Scientist: What are we starting from?

Colleague: An antibody Fv against a DUF503 domain-containing protein from the Terrabacteria group. All structures and binding effects here are computational predictions, with no experimental measurements behind them.

Scientist: The target sequence is: MVETTVRAIVGLLSVDLFISDALTLKDRRRVVKSLLDRLANRHNVAVADLGPDRANQATLAVTTVANEESHVHRVLDAALRLIKSEPRAVCESSSIEII

The starting design is: VH: EVQLVQSGAEVKKPGASVKVSCKASGYTFTNYNIYWVRQAPGQGLEWIGEIDPEYSSTNFNEKFKSRATLTVDTSTSTAYLELSSLRSEDTAVYYCARAFGKSYWGQGTLVTVSS VL: DIQMTQSPSSLSASVGDRVTITCKASQNIYDYLAWFQQKPGKAPKGLIYSADTLESGVPSRFSGSGSGTDFTLTISSLQPEDFATYYCQQFYDDPYTFGQGTKVEIK

This is the structural model for those sequences.
Amino acid sequence: MVETTVRAIVGLLSVDLFISDALTLKDRRRVVKSLLDRLANRHNVAVADLGPDRANQATLAVTTVANEESHVHRVLDAALRLIKSEPRAVCESSSIEII
Amino acid sequence: EVQLVQSGAEVKKPGASVKVSCKASGYTFTNYNIYWVRQAPGQGLEWIGEIDPEYSSTNFNEKFKSRATLTVDTSTSTAYLELSSLRSEDTAVYYCARAFGKSYWGQGTLVTVSS
Amino acid sequence: DIQMTQSPSSLSASVGDRVTITCKASQNIYDYLAWFQQKPGKAPKGLIYSADTLESGVPSRFSGSGSGTDFTLTISSLQPEDFATYYCQQFYDDPYTFGQGTKVEIK
């Protein structure tokens, strides 16, 4: 039997986006869905679109869990870097917190 | 006006290192990734890697990962590429670019590696 | 790595011709594709991002289309200043690879 301390450390990345050329909710949906799919396909994260229901705005949540805080930060830093590569949206603010 | 201005041409011997600078102006430096591309004479474009200046979070093409270092100095809004253990096949023009959307490119830096 | 294959590798066309360049991705990249123009001795210049969105200041004779794996850049009426090499780049997944380029010669 190996003695270990088991810890679950959860991180939350919150991002506010401005979707510069979105005129309709359909335009917004195209950008947000594409970005969330890309995030989930490339990283071990769960993702959510938090609204609002406005064409040019989105708040996204990205979470991950690991047994070390440094690993949580590394994953969320990579997710944020991916979000900042999205050509149709500008990241206006971001925050990473350990829950 | 967004501008990326790179350091001047370099001549290096095999085995040396080179450090290319890319000074950004006209926008909030930490809001956008900077990526690096090179182009060997007569050849196409090759992506090297990128950096998020806010957290110094980096990502590399595996081909360069062991030899390339990307850094930033946010106080001067300047990004740096360092490539070590240079070979003759590293002779190329090196470009910095602001992450995707309307694209902004540096003027390029020729690095020549010859014995 | 996602491979990007451009066709043709080179072409010659006359001023006023319609020119079509294609780019194929080795896997689904949705609409994460950009087109660039590069003239000899100059840095690349962005033309189109997100497959079909024209960058500001780019002439309206340039257009892009496609999604998934098959993408097209069209120049509706070729001008003398359009002599250049054109590259596609995917930015769906790292490394963000380029196509091999298409050289357009005015003739």

How does it sit?

Colleague: Numbering each chain sequentially, it covers two target helices and a neighboring loop, all rich in positive charge. Heavy-chain D52 and E54 form salt bridges with target K84, while heavy-chain E50 and S57 meet target R81. The light-chain CDR-L3 loop engages target R38 and R42, and heavy-chain F100 and light-chain Y32 and Y49 gather around target P87.

Scientist: Take light-chain Y to E at position 92. What happens?

Colleague: It is predicted to be tolerated, with no real change, so the parent, our best design so far, stays. Glutamate keeps tyrosine's packing and backbone hydrogen bond with target R38 and adds salt bridges to R38 and R42. However, light-chain D52 loses its bridge to target R30, and light-chain Y96 its bond to R38, which may cancel the gain.

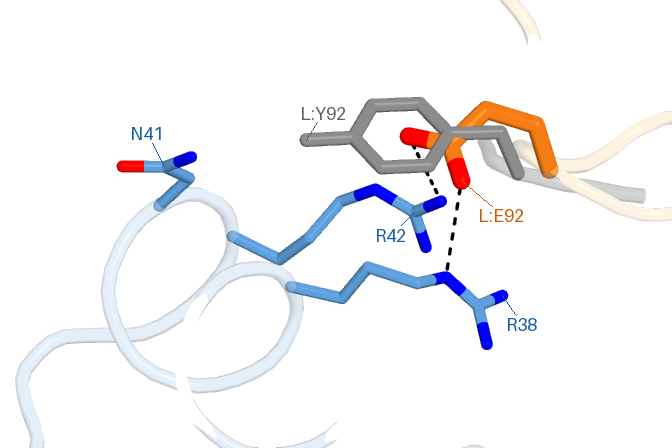
Light-chain Y to E at position 92 beside target R38, N41 and R42, with the old side chain gray, the new one orange and target residues blue. In every panel, a dashed line is a polar contact in that particular model; some don't hold up in repeat predictions, and the text doesn't count them.

Scientist: And light-chain Y to R at position 92, with heavy-chain T to A at position 58?

Colleague: That pair is predicted to be severely damaging. No reliable pose emerges, so we have only the old contacts to reason from. Heavy-chain T58 merely grazes target R81, whereas the new arginine would face target R38 and R42. Repulsion is plausible, though neither mutation is isolated.

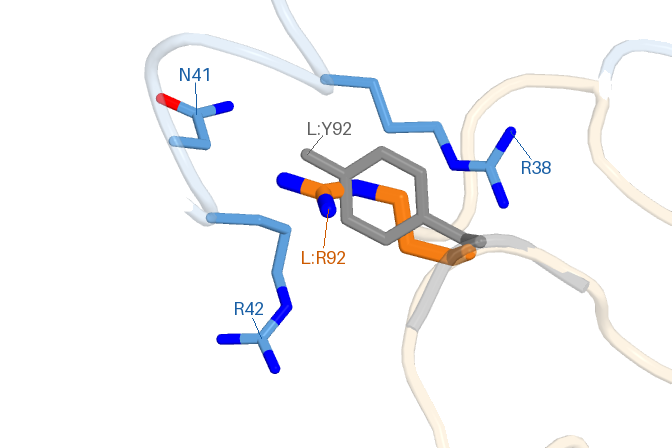
Light-chain Y to R at position 92, overlaid on the parent's pose, with target R38, N41 and R42.

Scientist: What about light-chain D to L at position 93 and Y to F at position 96?

Colleague: The variant is predicted to be highly damaging, and cannot be placed with confidence. Leucine cannot make aspartate's salt bridge to target R42, and phenylalanine lacks the hydroxyl that bonds to target R38. Removing both polar groups may leave those arginines poorly partnered.

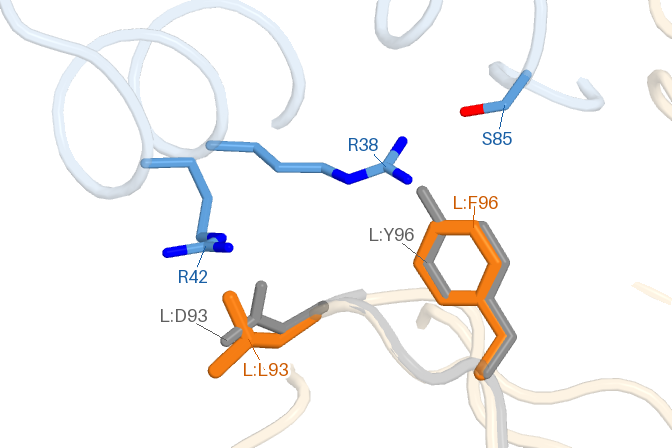
Light-chain D to L at position 93 and Y to F at position 96, overlaid on the parent's pose, with target R38, R42 and S85.

Scientist: Suppose we make heavy-chain E to Q at position 50 and light-chain S to Q at position 50.

Colleague: Together they are predicted to be strongly damaging, leaving the pose uncertain. One removes a negative charge beside target R81; the other lengthens a serine that hydrogen-bonds to target R88. Either could be responsible.

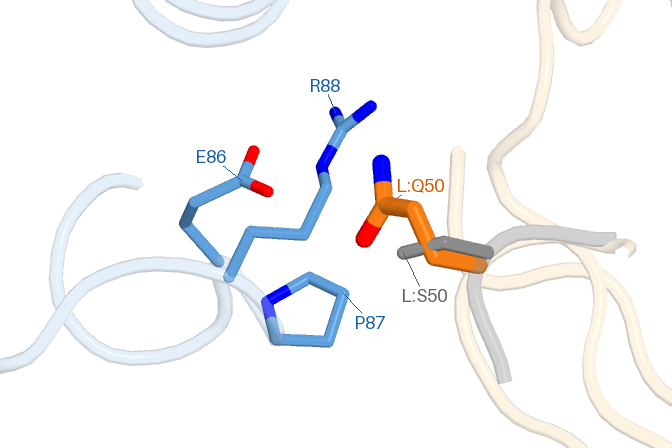
Light-chain S to Q at position 50, overlaid on the parent's pose, with target E86, P87 and R88.

Scientist: How does heavy-chain S to T at position 57 fare?

Colleague: This is predicted to be tolerated, about level with the parent, which we keep. Threonine preserves the hydrogen bond to target R81 and adds packing against target D77. There seems to be room for a methyl group, but little reward.

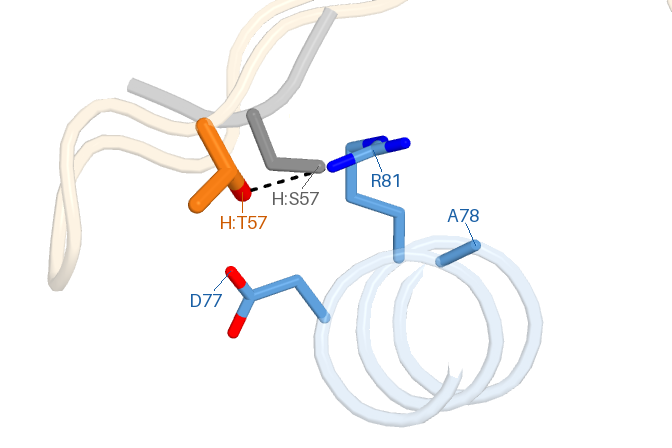
Heavy-chain S to T at position 57 with target D77, A78 and R81.

Scientist: What of heavy-chain I to T at position 34 and S to G at position 57, plus light-chain D to S at position 93?

Colleague: The combination is predicted to be very damaging, with no dependable pose. Glycine drops the hydroxyl that meets target R81, and serine drops the charge facing target R42. Heavy-chain I34 has no steady target contact, but may support the fold. We cannot apportion blame.

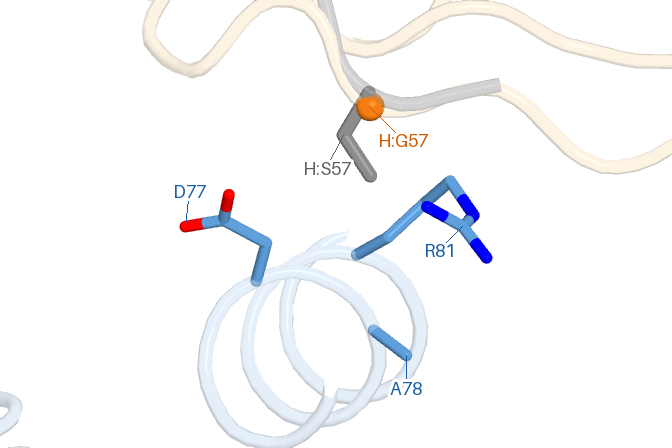
Heavy-chain S to G at position 57, overlaid on the parent's pose, with target D77, A78 and R81.

Scientist: Now heavy-chain D to N at position 52 and G to A at position 101, with light-chain Y to D at position 49?

Colleague: These are predicted to be severely damaging, and the placement becomes unreliable. Asparagine cannot form the salt bridge to target K84. The light-chain mutation removes a ring that lies against target P87 and R88 and hydrogen-bonds to D21. Both losses could matter; the glycine only brushes P87.

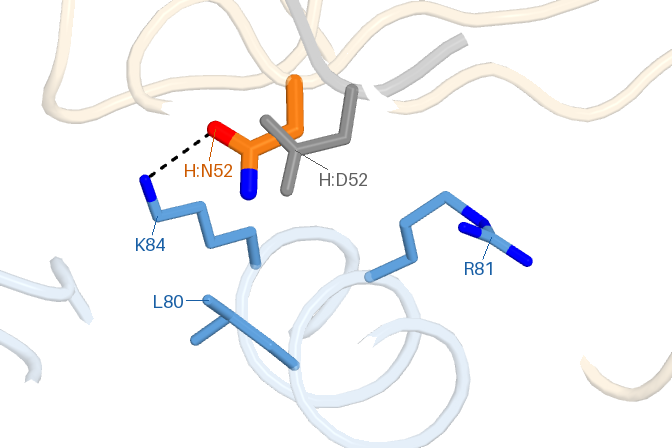
Heavy-chain D to N at position 52 with target L80, R81 and K84.

Scientist: Consider heavy-chain N to D at position 33 and G to V at position 101, with light-chain S to G at position 50.

Colleague: This variant is predicted to be highly damaging, without a trustworthy pose. Heavy-chain N33 hydrogen-bonds to the backbone of target R81, probably as a donor, a role aspartate cannot fill. Valine may also strain the loop, and glycine gives up serine's bond to target R88.

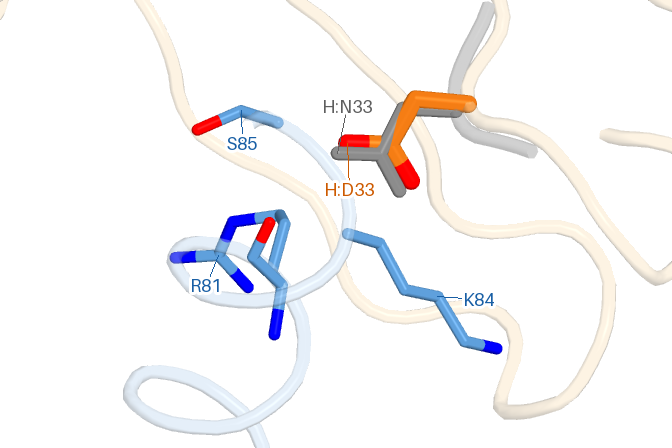
Heavy-chain N to D at position 33, overlaid on the parent's pose, with target R81, K84 and S85.

Scientist: What does heavy-chain E to Q at position 50 do alone?

Colleague: By itself it is predicted to be strongly damaging, with no convincing pose. Glutamate rests against target R81, and glutamine is nearly the same shape, so charge probably matters even without a modelled salt bridge. This could account for the earlier double-glutamine result.

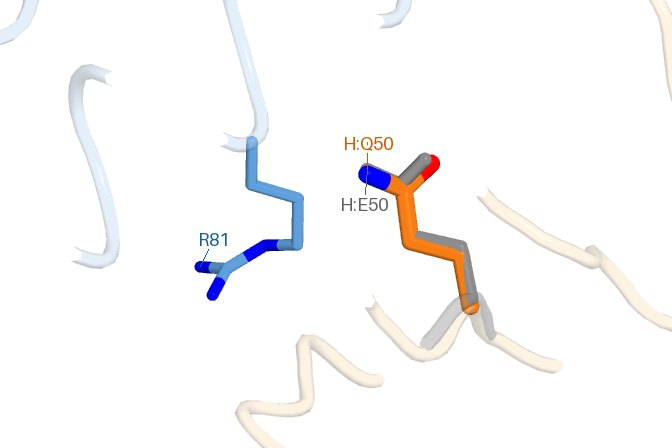
Heavy-chain E to Q at position 50, overlaid on the parent's pose, with target R81.

Scientist: And heavy-chain S to W at position 57?

Colleague: Tryptophan is predicted to be very damaging; the complex no longer settles reliably. It replaces the small hydroxyl bonded to target R81 with a large ring system. Since threonine fits, crowding against the helix is a reasonable inference.

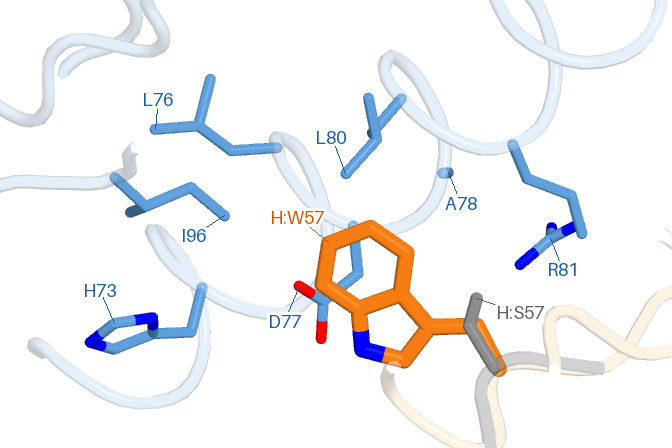
Heavy-chain S to W at position 57, overlaid on the parent's pose, with target residues including D77, L80 and R81.

Scientist: How about heavy-chain D to F at position 52 and F to N at position 100, with light-chain S to Q at position 50?

Colleague: The set is predicted to be severely damaging, its pose unresolved. It removes a salt bridge to target K84 and aromatic packing on target P87, and alters a partner of target R88. No single cause can be picked out.

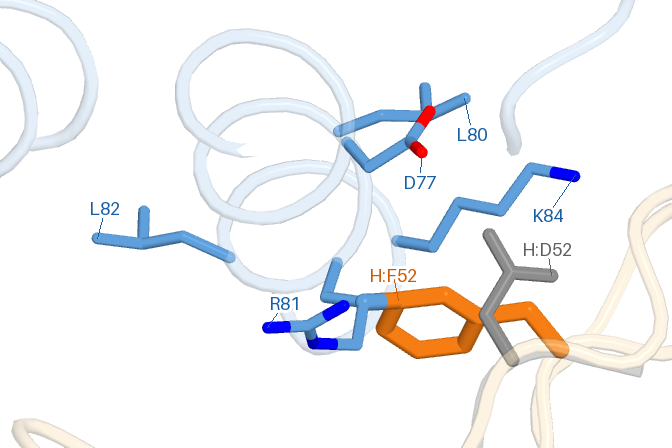
Heavy-chain D to F at position 52 with target residues including L80, R81 and K84.

Scientist: What happens with heavy-chain T to S at position 58?

Colleague: It is predicted to be advantageous, and becomes the parent. Either residue only skims target R81, so direct contact does not explain it. Heavy-chain Y55 gains packing on target I96 and heavy-chain S57 on target D77, while heavy-chain N59 leaves R81. Perhaps the loop seats differently.

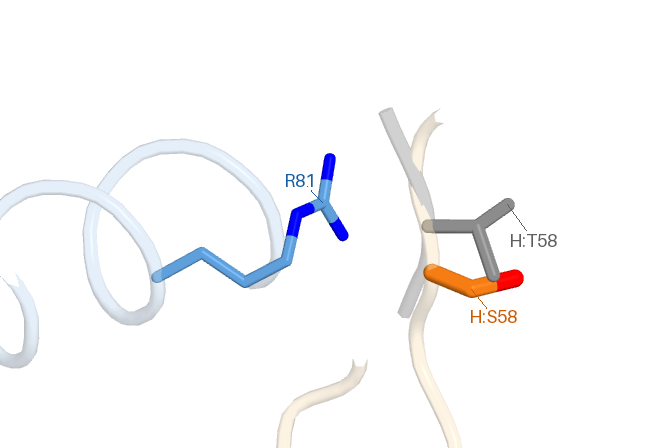
Heavy-chain T to S at position 58 with target R81.

Scientist: From there, heavy-chain S to T at position 57 and S to E at position 58?

Colleague: The pair is predicted to be highly damaging. Both positions keep their contacts, and the light chain gains some. But heavy-chain E50, E54 and Y55 lose contacts with target R81, S94 and I96, respectively. Threonine's earlier tolerance casts suspicion on glutamate, though that was in a different parent.

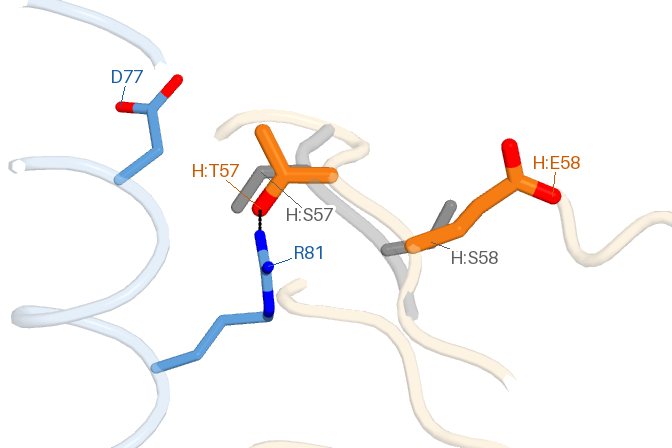
Heavy-chain S to T at position 57 and S to E at position 58 with target D77 and R81.

Scientist: What about heavy-chain G to E at position 101?

Colleague: That is predicted to be tolerated, making little difference, and is not carried forward. Where glycine grazes target P87, glutamate reaches out to hydrogen-bond with target S20. A bond at the rim may gain little over bonding to water.

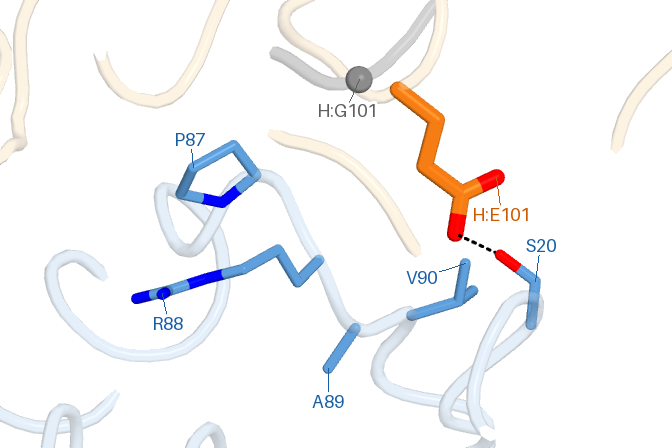
Heavy-chain G to E at position 101 with target residues including S20, P87 and R88.

Scientist: And light-chain S to T at position 50 with D to E at position 94?

Colleague: These are predicted to be advantageous, and both enter the parent. In the outgoing parent, the serine has only glancing contact with target P87 and R88; threonine packs against both. The aspartate hardly reaches target R42, whereas the longer glutamate forms a salt bridge with target R81. Either may help, despite light-chain Y32 losing its bond to target E86.

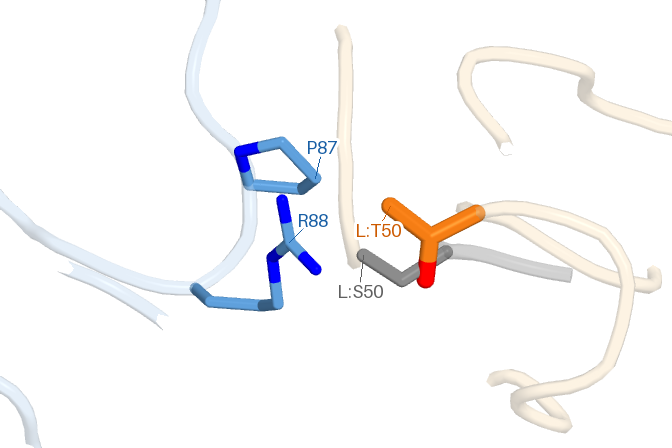
Light-chain S to T at position 50 with target P87 and R88.

Scientist: Suppose we add heavy-chain S to D at position 57 and G to E at position 101, with light-chain Y to G at position 92.

Colleague: The result is predicted to be strongly damaging. Aspartate bridges to target R81 but sits near the like charge of target D77. Glutamate bonds to target S20 and P87 but approaches target D21. Glycine forfeits tyrosine's packing on target R38 and R42 and its bond to N41, and light-chain Y96 loses its bond to R38. Repulsion and lost packing may both contribute.

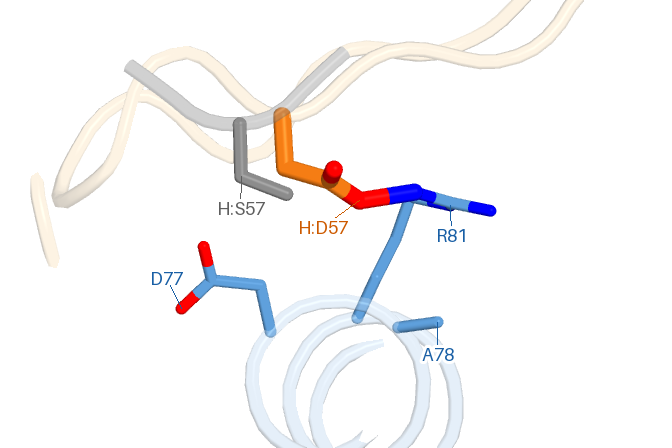
Heavy-chain S to D at position 57 with target D77, A78 and R81.

Scientist: What of heavy-chain Y to I at position 32, with light-chain E to Q at position 94 and Y to H at position 96?

Colleague: This variant is predicted to be very damaging, with no credible pose. Glutamine gives up the salt bridge to target R81, and histidine may be too short to bond with target R38. Heavy-chain Y32 only brushes target V90, but its mutation cannot be cleared.

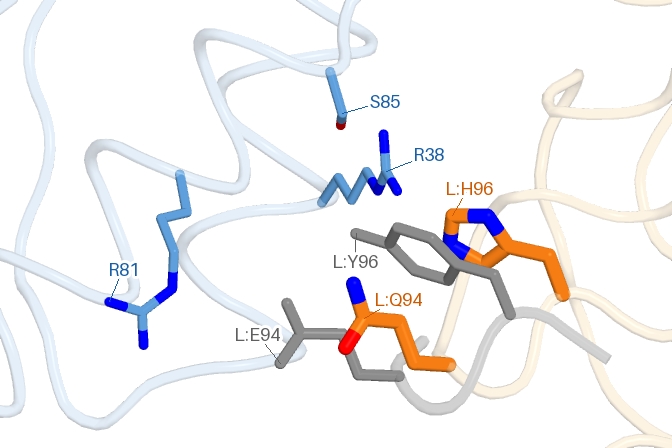
Light-chain Y to H at position 96 and E to Q at position 94, overlaid on the parent's pose, with target R38, R81 and S85.

Scientist: And heavy-chain N to V at position 31 and Y to R at position 55, with light-chain D to S at position 93?

Colleague: The trio is predicted to be advantageous, and is carried forward. Arginine retains tyrosine's packing on target L80 and I96 and adds a salt bridge to target D77. Serine trades the bridge to target R42 for a hydrogen bond, so that charge appears dispensable here. Valine, like asparagine, makes only faint contact near target K84. The new bridge is an appealing explanation, but is not isolated.

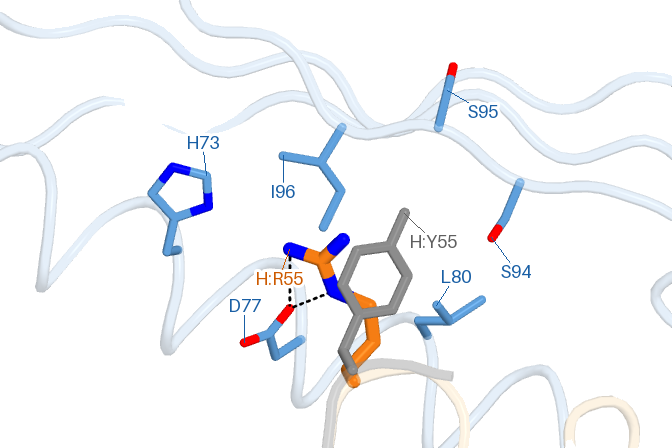
Heavy-chain Y to R at position 55 with target residues including D77, L80 and I96.

Scientist: Which design comes out best overall?

Colleague: That last variant, predicted to be far better than the start, with a confidently modelled interface. It carries heavy-chain V31, R55 and S58, and light-chain T50, S93 and E94.

Its sequence is: VH: EVQLVQSGAEVKKPGASVKVSCKASGYTFTVYNIYWVRQAPGQGLEWIGEIDPERSSSNFNEKFKSRATLTVDTSTSTAYLELSSLRSEDTAVYYCARAFGKSYWGQGTLVTVSS VL: DIQMTQSPSSLSASVGDRVTITCKASQNIYDYLAWFQQKPGKAPKGLIYTADTLESGVPSRFSGSGSGTDFTLTISSLQPEDFATYYCQQFYSEPYTFGQGTKVEIK

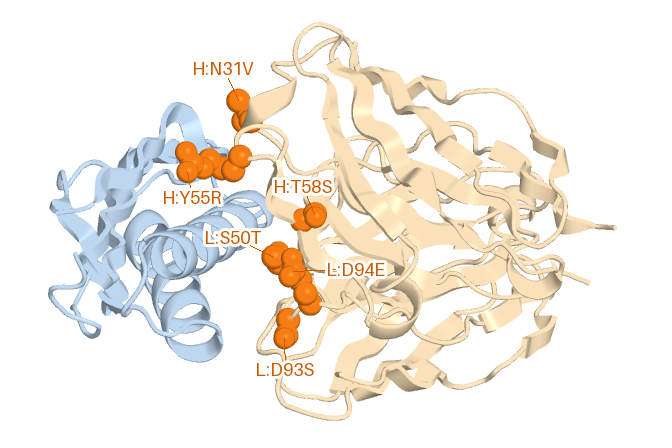
The final complex, with the target pale blue, the binder pale orange and side chains that differ from the start as orange spheres.

Scientist: So what does this target want from a binder?

Colleague: The predictions favor acids around target R81 and K84: heavy-chain E50, which has the clearest evidence, along with heavy-chain D52 and E54 and light-chain E94. Near target D77, L80 and I96, they favor a long side chain at heavy-chain 55, with arginine offering both packing and opposite charge. Heavy-chain 57 suits a small hydroxyl, and heavy-chain 58 suits serine.

Around target R38 and R42, the favored design uses hydrogen bonds and packing from light-chain Y32, Y92, S93 and Y96. Target P87 is covered by heavy-chain F100 and light-chain Y49 and T50.

The predictions argue against neutralizing heavy-chain E50 or putting bulk at heavy-chain 57. More tentatively, because those mutations come in groups, they discourage positive charge at light-chain 92, an acid at heavy-chain 57 or 58, and stripping rings or hydrogen-bonding groups from the contacts with target R38 and P87.